# Minibinder against prefoldin subunit 1: mutation notes

The target is prefoldin subunit 1, from Eukaryota.

Target sequence: MAMVQLELDDKDKESFQEMQQSVGQAQQELQMVSSKLRTREQEGKLAALTLSELQSMDDSTTAYQQVGKMFLQKPMAELKQQLSDKVDGCRKELSALTEKKAHVEEALKKVNDDFQEFIKTHLVQQATAGSS

Starting binder sequence: SRRREITVEEFERRLAEMTRALREAGASVMQARNFASGAYFQVFALGKSPEEAFEEQIKHAPPRFREPIRRGLESLD

Co-folded model of the target and the binder:
């Protein structure tokens, strides 16, 4: 029967704590990037749908834009341009966030693999004929 | 501070059980493995009591993961 004997010195205890913190930080960053990506995707979809609807309307149609707690009348062409700029900005940000998410996922996999390998290599198995 | 002993087979069994419970609570595979391995490592490698290990782990765990961690650690006593 092999027993688990975890032999750690002070440096190994510090390494464990650093690795656990690194894994946690990477997980938090992945959550943040994923949340931003979803939010920007929803914003871009809304802006694109709104723009598509407005482009079927005559430019003489009255339009209002929410500005803080108020609605301000705005020329249709200006509103369409603002929405087009919003769509383009969201697309660029989505591309950047997608690349960042992939990078964070790869970094998380690396720190997680290192952490699990550290735990595995610090388990001491005693064979029935082994030394102490 | 006394160090607990555990067989390799029992350690792996406990890891698998806590990992599964964390998965059922909504953790990703990676999160579940990290929280489970971290919790038991604190008891068996760092010599913490189950209560001390739990208090440290919940600093990093969302509330929905706390009951699986608590249950696994309490089963050591």
């Amino acid at each position: 029967m092999a027993m688990v004997q975890l032999e750690l010195d002070d440096k190994d205890k510090e390494s464990f704590q650093e690795m656990q913190q690194s894994v946690g930080q990477a997980q938090q960053e992945l959550q943040m990037v994923s949340s931003k990506l979803r939010t920007r995707e929803q914003e871009g979809k809304l802006a694109a749908l709104t723009l598509s609807e407005l482009q079927s309307m005559d430019d003489s149609t009255t339009a209002y834009q929410q500005v803080g707690k108020m609605f301000l009348q705005k020329p249709m062409a200006e509103l369409k341009q603002q929405l087009s700029d919003k769509v383009d900005g969201c697309r660029k940000e989505l591309s950047a966030l997608t690349e960042k998410k992939a990078h964070v996922e790869e970094a998380l996999k690396k720190v997680n693999d290192d952490f699990q390998e550290f735990i595995k290599t610090h388990l001491v198995q005693q064979a029935t004929a082994g030394s102490s | 501070s006394r160090r607990r002993e555990i067989t390799v087979e029992e350690f792996e069994r406990r890891l698998a059980e806590m990992t599964r419970a964390l998965r059922e609570a909504g953790a990703s595979v990676m999160q579940a493995r990290n929280f489970a391995s971290g919790a038991y490592f604190q008891v068996f490698a760092l010599g913490k009591s189950p209560e001390e290990a739990f208090e440290e782990q919940i600093k990093h765990a969302p509330p929905r993961f706390r009951e699986p961690i608590r249950r696994g650690l309490e089963s050591l006593d």

Every structure and every verdict on this page comes from computation; no affinity has been measured.

## 1. H to F at position 60

The first mutation is H to F at position 60, on the binder's helix 3. In the starting design, H60 has no steady contact with the target.

Owing to H to F at position 60, the complex is predicted to strengthen. The mutation is carried forward.

F60 now packs against target residues Q20, Q21 and G24, and the binder's Q42 gains a hydrogen bond to target Q20. A likely reason is that a large, flat aromatic ring can cover the glycine and the aliphatic parts of the glutamine side chains, turning an idle position into a contact.

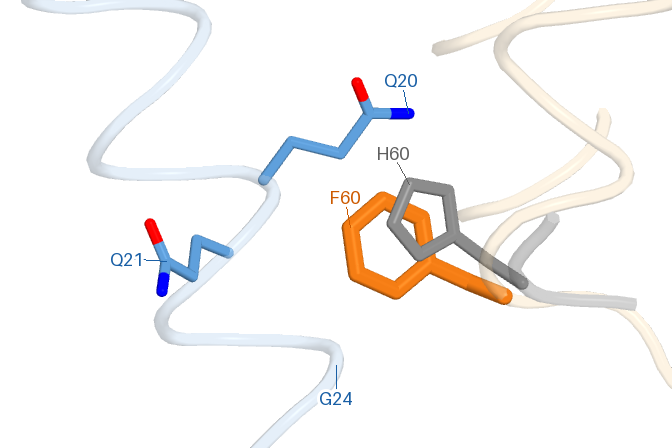
H to F at position 60, with the old side chain in gray, the new one in orange and target residues Q20, Q21 and G24 in blue. Each close-up shows one of several predicted models, with close polar atoms joined by dashes; only those that persist from model to model count as bonds in the text.

## 2. E to K at position 5

This candidate carries E to K at position 5, in the loop before the binder's helix 1. E5 only grazes target residues M3 and V4, near the target's N-terminus.

Against the target, E to K at position 5 is predicted to make for a better binder, and it joins the running best.

K5 packs on target V4 and Q5. Elsewhere, binder A45 now packs on target L8, and F60 reaches target Q28. There are losses too: binder I6 no longer packs on target V4, and V8 gives up its packing and backbone hydrogen bond with target A2. Charge may explain the gain, since this end of the target is rich in acidic residues (E7, D9, D10) that would suit a lysine better than a glutamate.

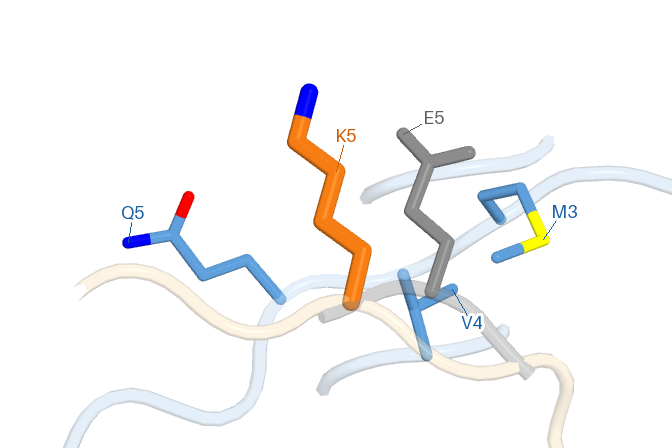
E to K at position 5, shown with target residues M3, V4 and Q5.

## 3. Q to T at position 42

Next is Q to T at position 42, on the binder's helix 2. Q42 packs on target F16 and hydrogen-bonds to target Q20.

It would seem that Q to T at position 42 leaves predicted affinity for the target higher. T42 is carried forward.

The contacts do not explain this. T42 merely brushes target F16 and Q20, so the candidate improves while losing a hydrogen bond and some packing. One possibility is that the shorter side chain is easier to accommodate here.

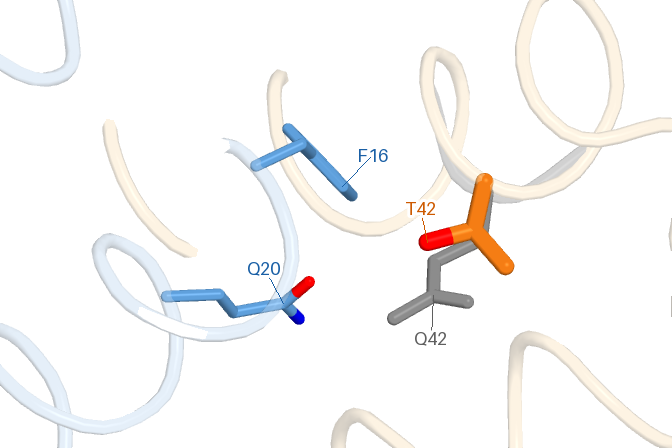
Q to T at position 42, shown with target residues F16 and Q20.

## 4. F to W at position 60

Position 60 is changed again, this time F to W. In the running best, F60 packs on target Q21, G24, Q25 and Q28.

The variant with F to W at position 60 is predicted to be affinity-preserving. The running best keeps F60.

W60 packs on the same four target residues. The one recorded loss is next door, where the backbone of binder K59 no longer hydrogen-bonds to target Q28. Both side chains are large and aromatic, which probably accounts for the similar result.

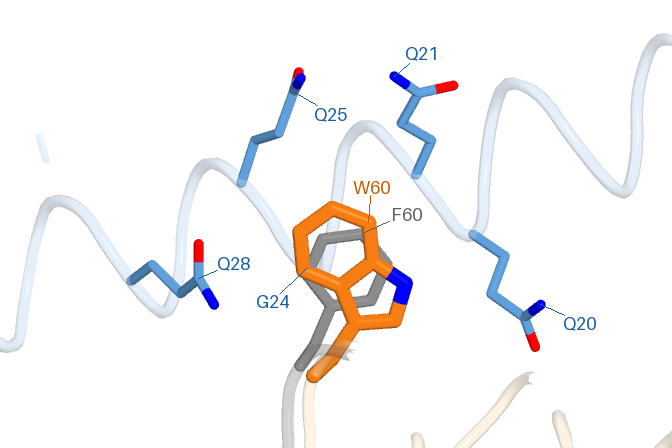
F to W at position 60, shown with target residues Q20, Q21, G24, Q25 and Q28.

## 5. I to Y at position 6

The mutation is I to Y at position 6, in the binder's N-terminal loop. I6 pairs with target V4 through a backbone-to-backbone hydrogen bond, and its side chain adds no steady packing.

Of the two, the running best and the variant with I to Y at position 6, neither is predicted to be the better binder. I6 stays.

Y6 keeps the backbone hydrogen bond and packs on target V4, L6 and L123. Binder N34 also gains a hydrogen bond to target Q27. Against that, binder T7 loses target M3 and V8 loses target L123. The gains and losses may roughly cancel.

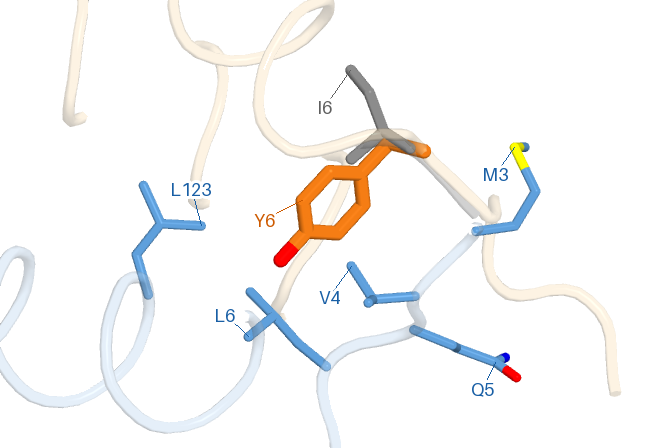
I to Y at position 6, shown with target residues M3, V4, Q5, L6 and L123.

## 6. T to V at position 42

This candidate has T to V at position 42. T42 lies against target F16 and Q20 with only light contact.

Here, T to V at position 42 is predicted to render the binder less sticky toward the target. The running best keeps T42.

V42 does pack on target F16, but binder K5 loses its packing on target M3 and V4. Valine is close to threonine in size and lacks the hydroxyl, so the position may prefer some polarity, even though no hydrogen bond from T42 is seen.

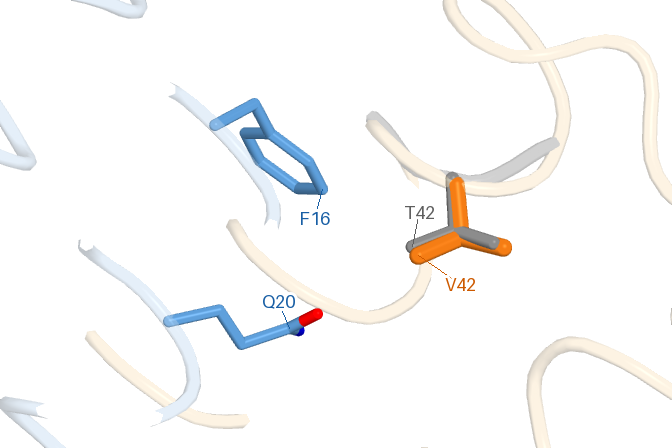
T to V at position 42, shown with target residues F16 and Q20.

## 7. I to T at position 6

Position 6 is now changed from I to T. As before, I6 contributes a backbone hydrogen bond to target V4.

Owing to I to T at position 6, the complex is predicted to stay intact as before. I6 is retained.

T6 makes the same backbone hydrogen bond. Binder F44 gains packing on target L6, while K5 loses target M3. Since the main contact at position 6 runs through the backbone, a change of side chain may matter little in this version of the binder.

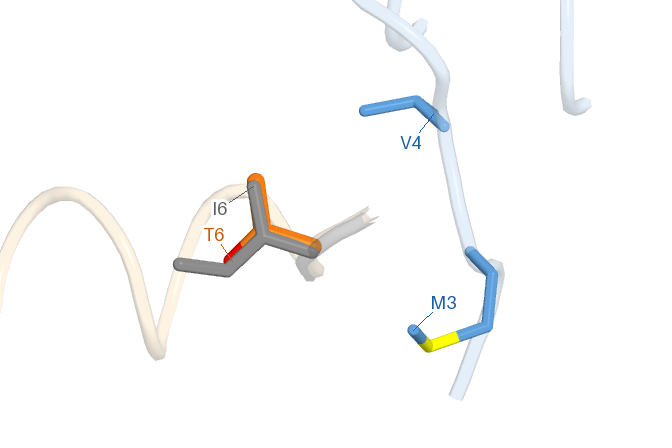
I to T at position 6, shown with target residues M3 and V4.

## 8. F to Y at position 60

The mutation is F to Y at position 60, where F60 packs on target Q21, G24, Q25 and Q28.

Against the target, F to Y at position 60 is predicted to make for an unchanged binder. F60 remains in the running best.

Y60 packs on the same four residues. Binder N34 gains a hydrogen bond to target Q27, and V8 loses its packing on target L123. The added hydroxyl makes no recorded hydrogen bond; the ring itself is probably what counts.

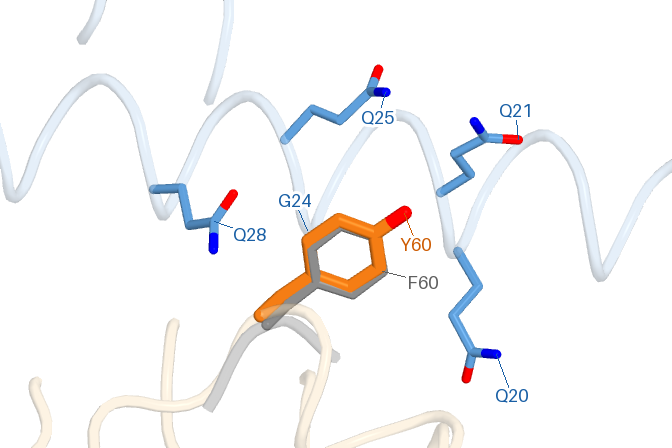
F to Y at position 60, shown with target residues Q20, Q21, G24, Q25 and Q28.

## 9. T to M at position 42

This candidate replaces T with M at position 42, the helix 2 site that sits lightly against target F16 and Q20.

It would seem that T to M at position 42 leaves predicted affinity for the target lower. T42 stays.

M42 packs on both target F16 and Q20, and binder V8 gains target V4. In exchange, K5 loses target M3 and V4, and V8 loses target L123. More local packing does not help here, perhaps because a longer, nonpolar side chain fits this spot poorly.

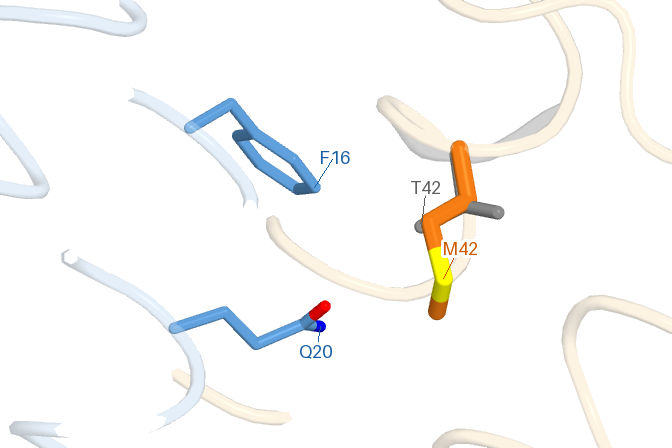
T to M at position 42, shown with target residues F16 and Q20.

## 10. F to S at position 60

Here the mutation is F to S at position 60, removing the ring that packs on target Q21, G24, Q25 and Q28.

The variant with F to S at position 60 is predicted to be affinity-lowering. The running best keeps F60.

S60 still packs on target G24 and Q28 but no longer on Q21 or Q25. The likely reason is size: serine is too small to cover the surface that an aromatic ring covers.

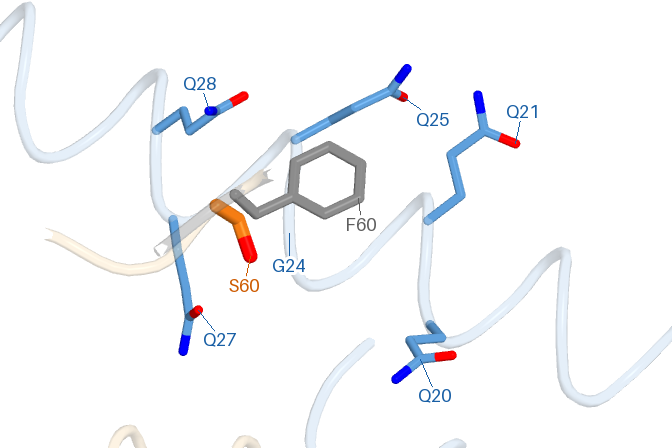
F to S at position 60, shown with target residues Q20, Q21, G24, Q25, Q27 and Q28.

## 11. A to W at position 45

The mutation is A to W at position 45, on the binder's helix 2. A45 packs on target L8 alone.

Of the two, the running best and the variant with A to W at position 45, the better binder of the target is predicted to be the variant. W45 is carried forward.

W45 packs on target L8, L123 and Q126 and forms a backbone-to-backbone hydrogen bond with target L8. The binder's N-terminal loop also shifts its contacts. R3 packs on target E7, K5 hydrogen-bonds to the backbone of target M3, and the I6 backbone bonds to target Q5. Lost are K5 packing on target V4, the I6 backbone bond with target V4, and T7 packing on target M1. The large nonpolar surface of tryptophan probably suits the two leucines.

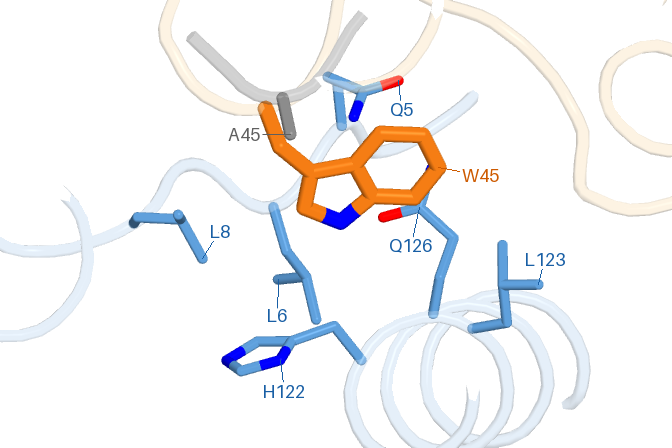
A to W at position 45, shown with target residues Q5, L6, L8, H122, L123 and Q126.

## 12. I to T at position 6

I to T at position 6 returns, now alongside W45. In this running best, the I6 backbone hydrogen-bonds to target Q5 and Q126.

Here, I to T at position 6 is predicted to render the binder less sticky toward the target. I6 stays.

T6 keeps the backbone bond to target Q5 but not the one to Q126. Binder K5 loses its hydrogen bond to the M3 backbone and its packing on target Q5, and N34 trades packing on target F115 for a hydrogen bond to target Q27. The same mutation was neutral before W45, so its effect appears to depend on the surrounding contacts.

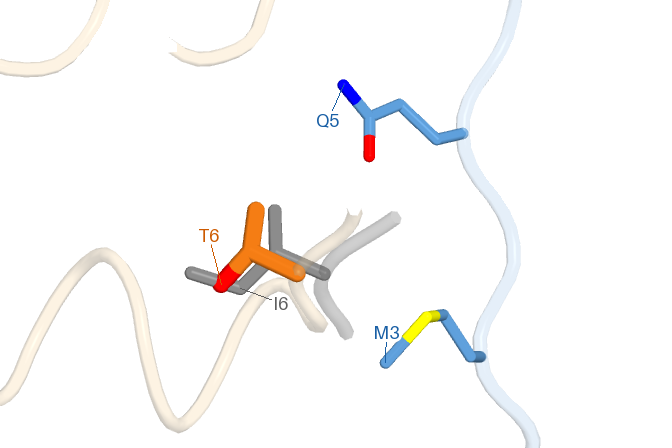
I to T at position 6, in the W45 background, shown with target residues M3 and Q5.

## 13. R to L at position 3

This candidate has R to L at position 3, in the N-terminal loop. R3 packs on target E7 and forms a salt bridge with it.

Owing to R to L at position 3, the complex is predicted to weaken. R3 is kept.

L3 packs on target Q5 and E7, and the binder gains a backbone hydrogen bond from R4 to target Q5, plus packing of V8 and W45 on target M3. K5, however, loses its contacts with target M3 and Q5. The simplest reading is that leucine cannot replace the charge pairing with E7.

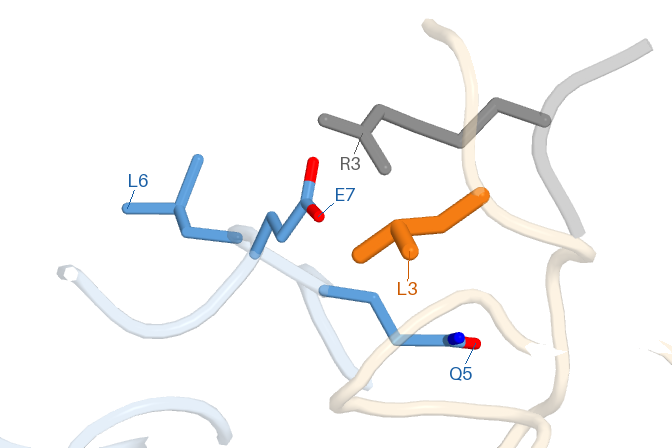
R to L at position 3, shown with target residues Q5, L6 and E7.

## 14. R to Y at position 4

The mutation is R to Y at position 4, one residue along the same loop. R4 has only a faint contact with target Q5.

Against the target, R to Y at position 4 is predicted to make for a far worse binder. R4 stays.

Y4 makes equally faint contact with target V4 and Q5. Nearby, K5 loses both its hydrogen bond to the M3 backbone and its packing on M3, and the I6 backbone loses target Q5. Losing a positive charge near the target's acidic end may contribute, but the contacts do not fully explain so large a drop.

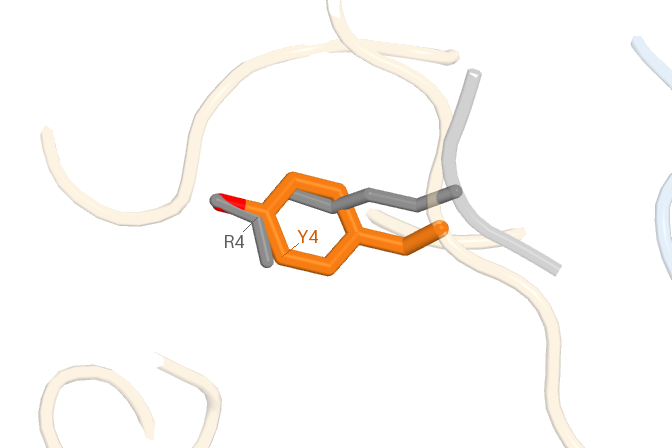
R to Y at position 4, where no target residue is close enough to be drawn.

## 15. R to E at position 64

This candidate carries R to E at position 64, on the binder's helix 4. R64 has no steady contact with the target.

It would seem that R to E at position 64 leaves predicted affinity for the target lower. R64 is retained.

E64 does not touch the target either. The recorded losses are at K5, which gives up its contacts with target M3 and Q5. Nothing in the contacts shows how a charge reversal at position 64 would cause this.

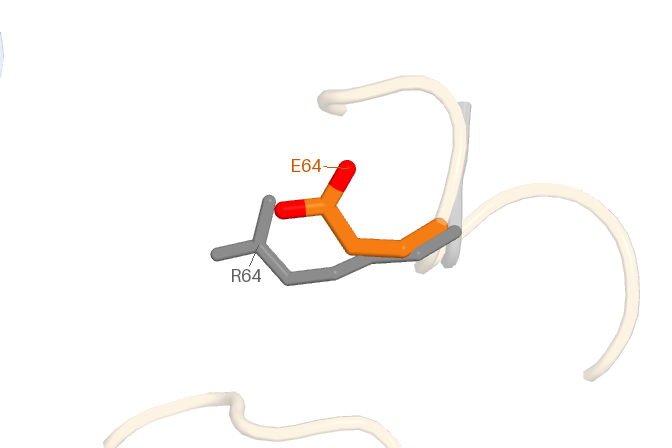
R to E at position 64, where no target residue is close enough to be drawn.

## 16. T to L at position 42

Position 42 is changed from T to L. T42 still rests lightly near target F16 and Q20.

The variant with T to L at position 42 is predicted to be strongly affinity-lowering. T42 stays.

The model does not settle on a reliable placement for this variant, so there are no new contacts to interpret. The result agrees with V42 and M42 in suggesting that nonpolar side chains are unwelcome here.

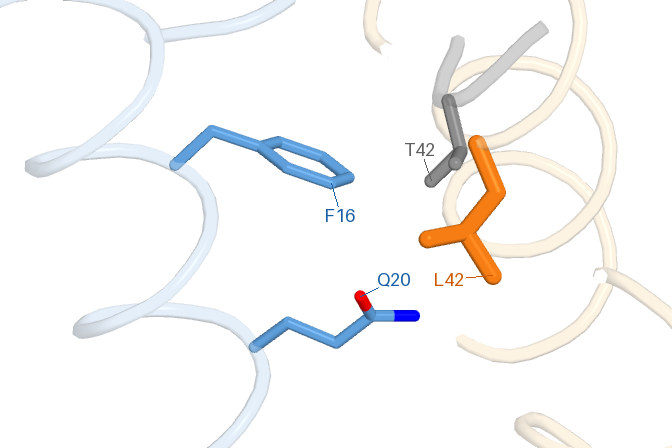
T to L at position 42, shown with target residues F16 and Q20.

## 17. F to T at position 44

The mutation is F to T at position 44, on helix 2. F44 hydrogen-bonds to target Q5 through its backbone.

Of the two, the running best and the variant with F to T at position 44, the better binder of the target is predicted to be the running best. F44 is kept.

T44 only skims target Q5, L6 and E7. W45 gains packing on target F16, F118 and I119, yet K5 loses its contacts with target M3 and Q5. The smaller side chain may disturb how this stretch sits against the target, though that is uncertain.

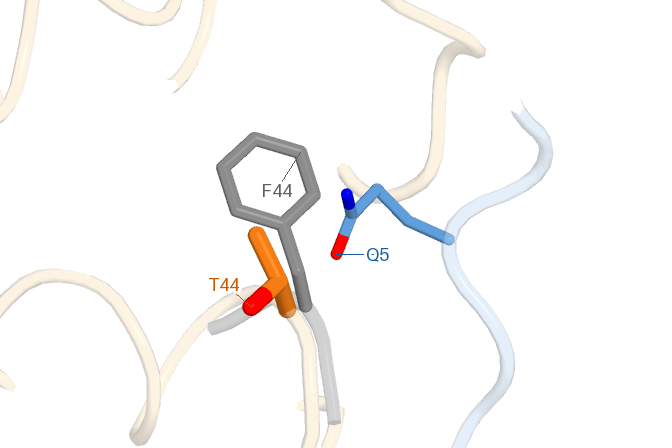
F to T at position 44, shown with target residue Q5.

## 18. T to D at position 42

This candidate has T to D at position 42, placing an acidic side chain where T42 lightly meets target F16 and Q20.

Here, T to D at position 42 is predicted to render the binder far less sticky toward the target. T42 stays in the running best.

Again the modelled placement is too uncertain to read contacts from. A negative charge facing the aromatic F16 is a plausible problem, and it suggests that polarity alone is not enough at this position.

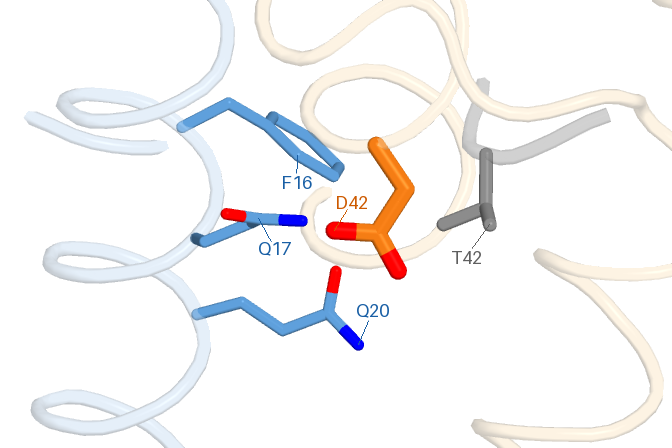
T to D at position 42, with the variant laid onto the earlier design's pose and target residues F16, Q17 and Q20 shown.

## The overall best

The best design is the running best after A to W at position 45. It combines F60, K5, T42 and W45, and is predicted to be a far better binder than the start.

Final binder sequence: SRRRKITVEEFERRLAEMTRALREAGASVMQARNFASGAYFTVFWLGKSPEEAFEEQIKFAPPRFREPIRRGLESLD

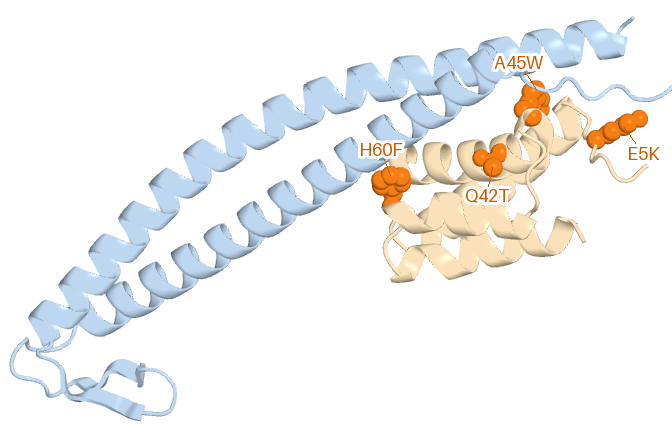
The whole final complex, with the target in pale blue, the binder in pale orange and the side chains that differ from the start as orange spheres.

## What this target wants from a binder

The predictions favor an aromatic side chain at position 60, over target Q21, G24, Q25 and Q28. F, W and Y perform alike, while H and S fall behind.

At position 45 they favor W over A, set against target L8, L123 and Q126.

Position 42, near target F16 and Q20, favors threonine. Q, V and M are worse than T, and L and D far worse, so extra contact here is a poor guide. Large, nonpolar or acidic side chains are best avoided.

In the N-terminal loop, the predictions favor positive charge facing the target's acidic end: R3 pairs with target E7, K5 beats E5, and replacing R4 is costly. Position 6 tolerates Y or T before W45 is present, but I is favored over T afterward; Y was not retried there.

F44 and R64 are also favored over the single alternative tried at each, for reasons the contacts leave open. Binder residues M30, N34, S37, F41 and L46 hold much of the remaining interface on helix 2. None of them was varied, so their importance is inferred from contacts alone.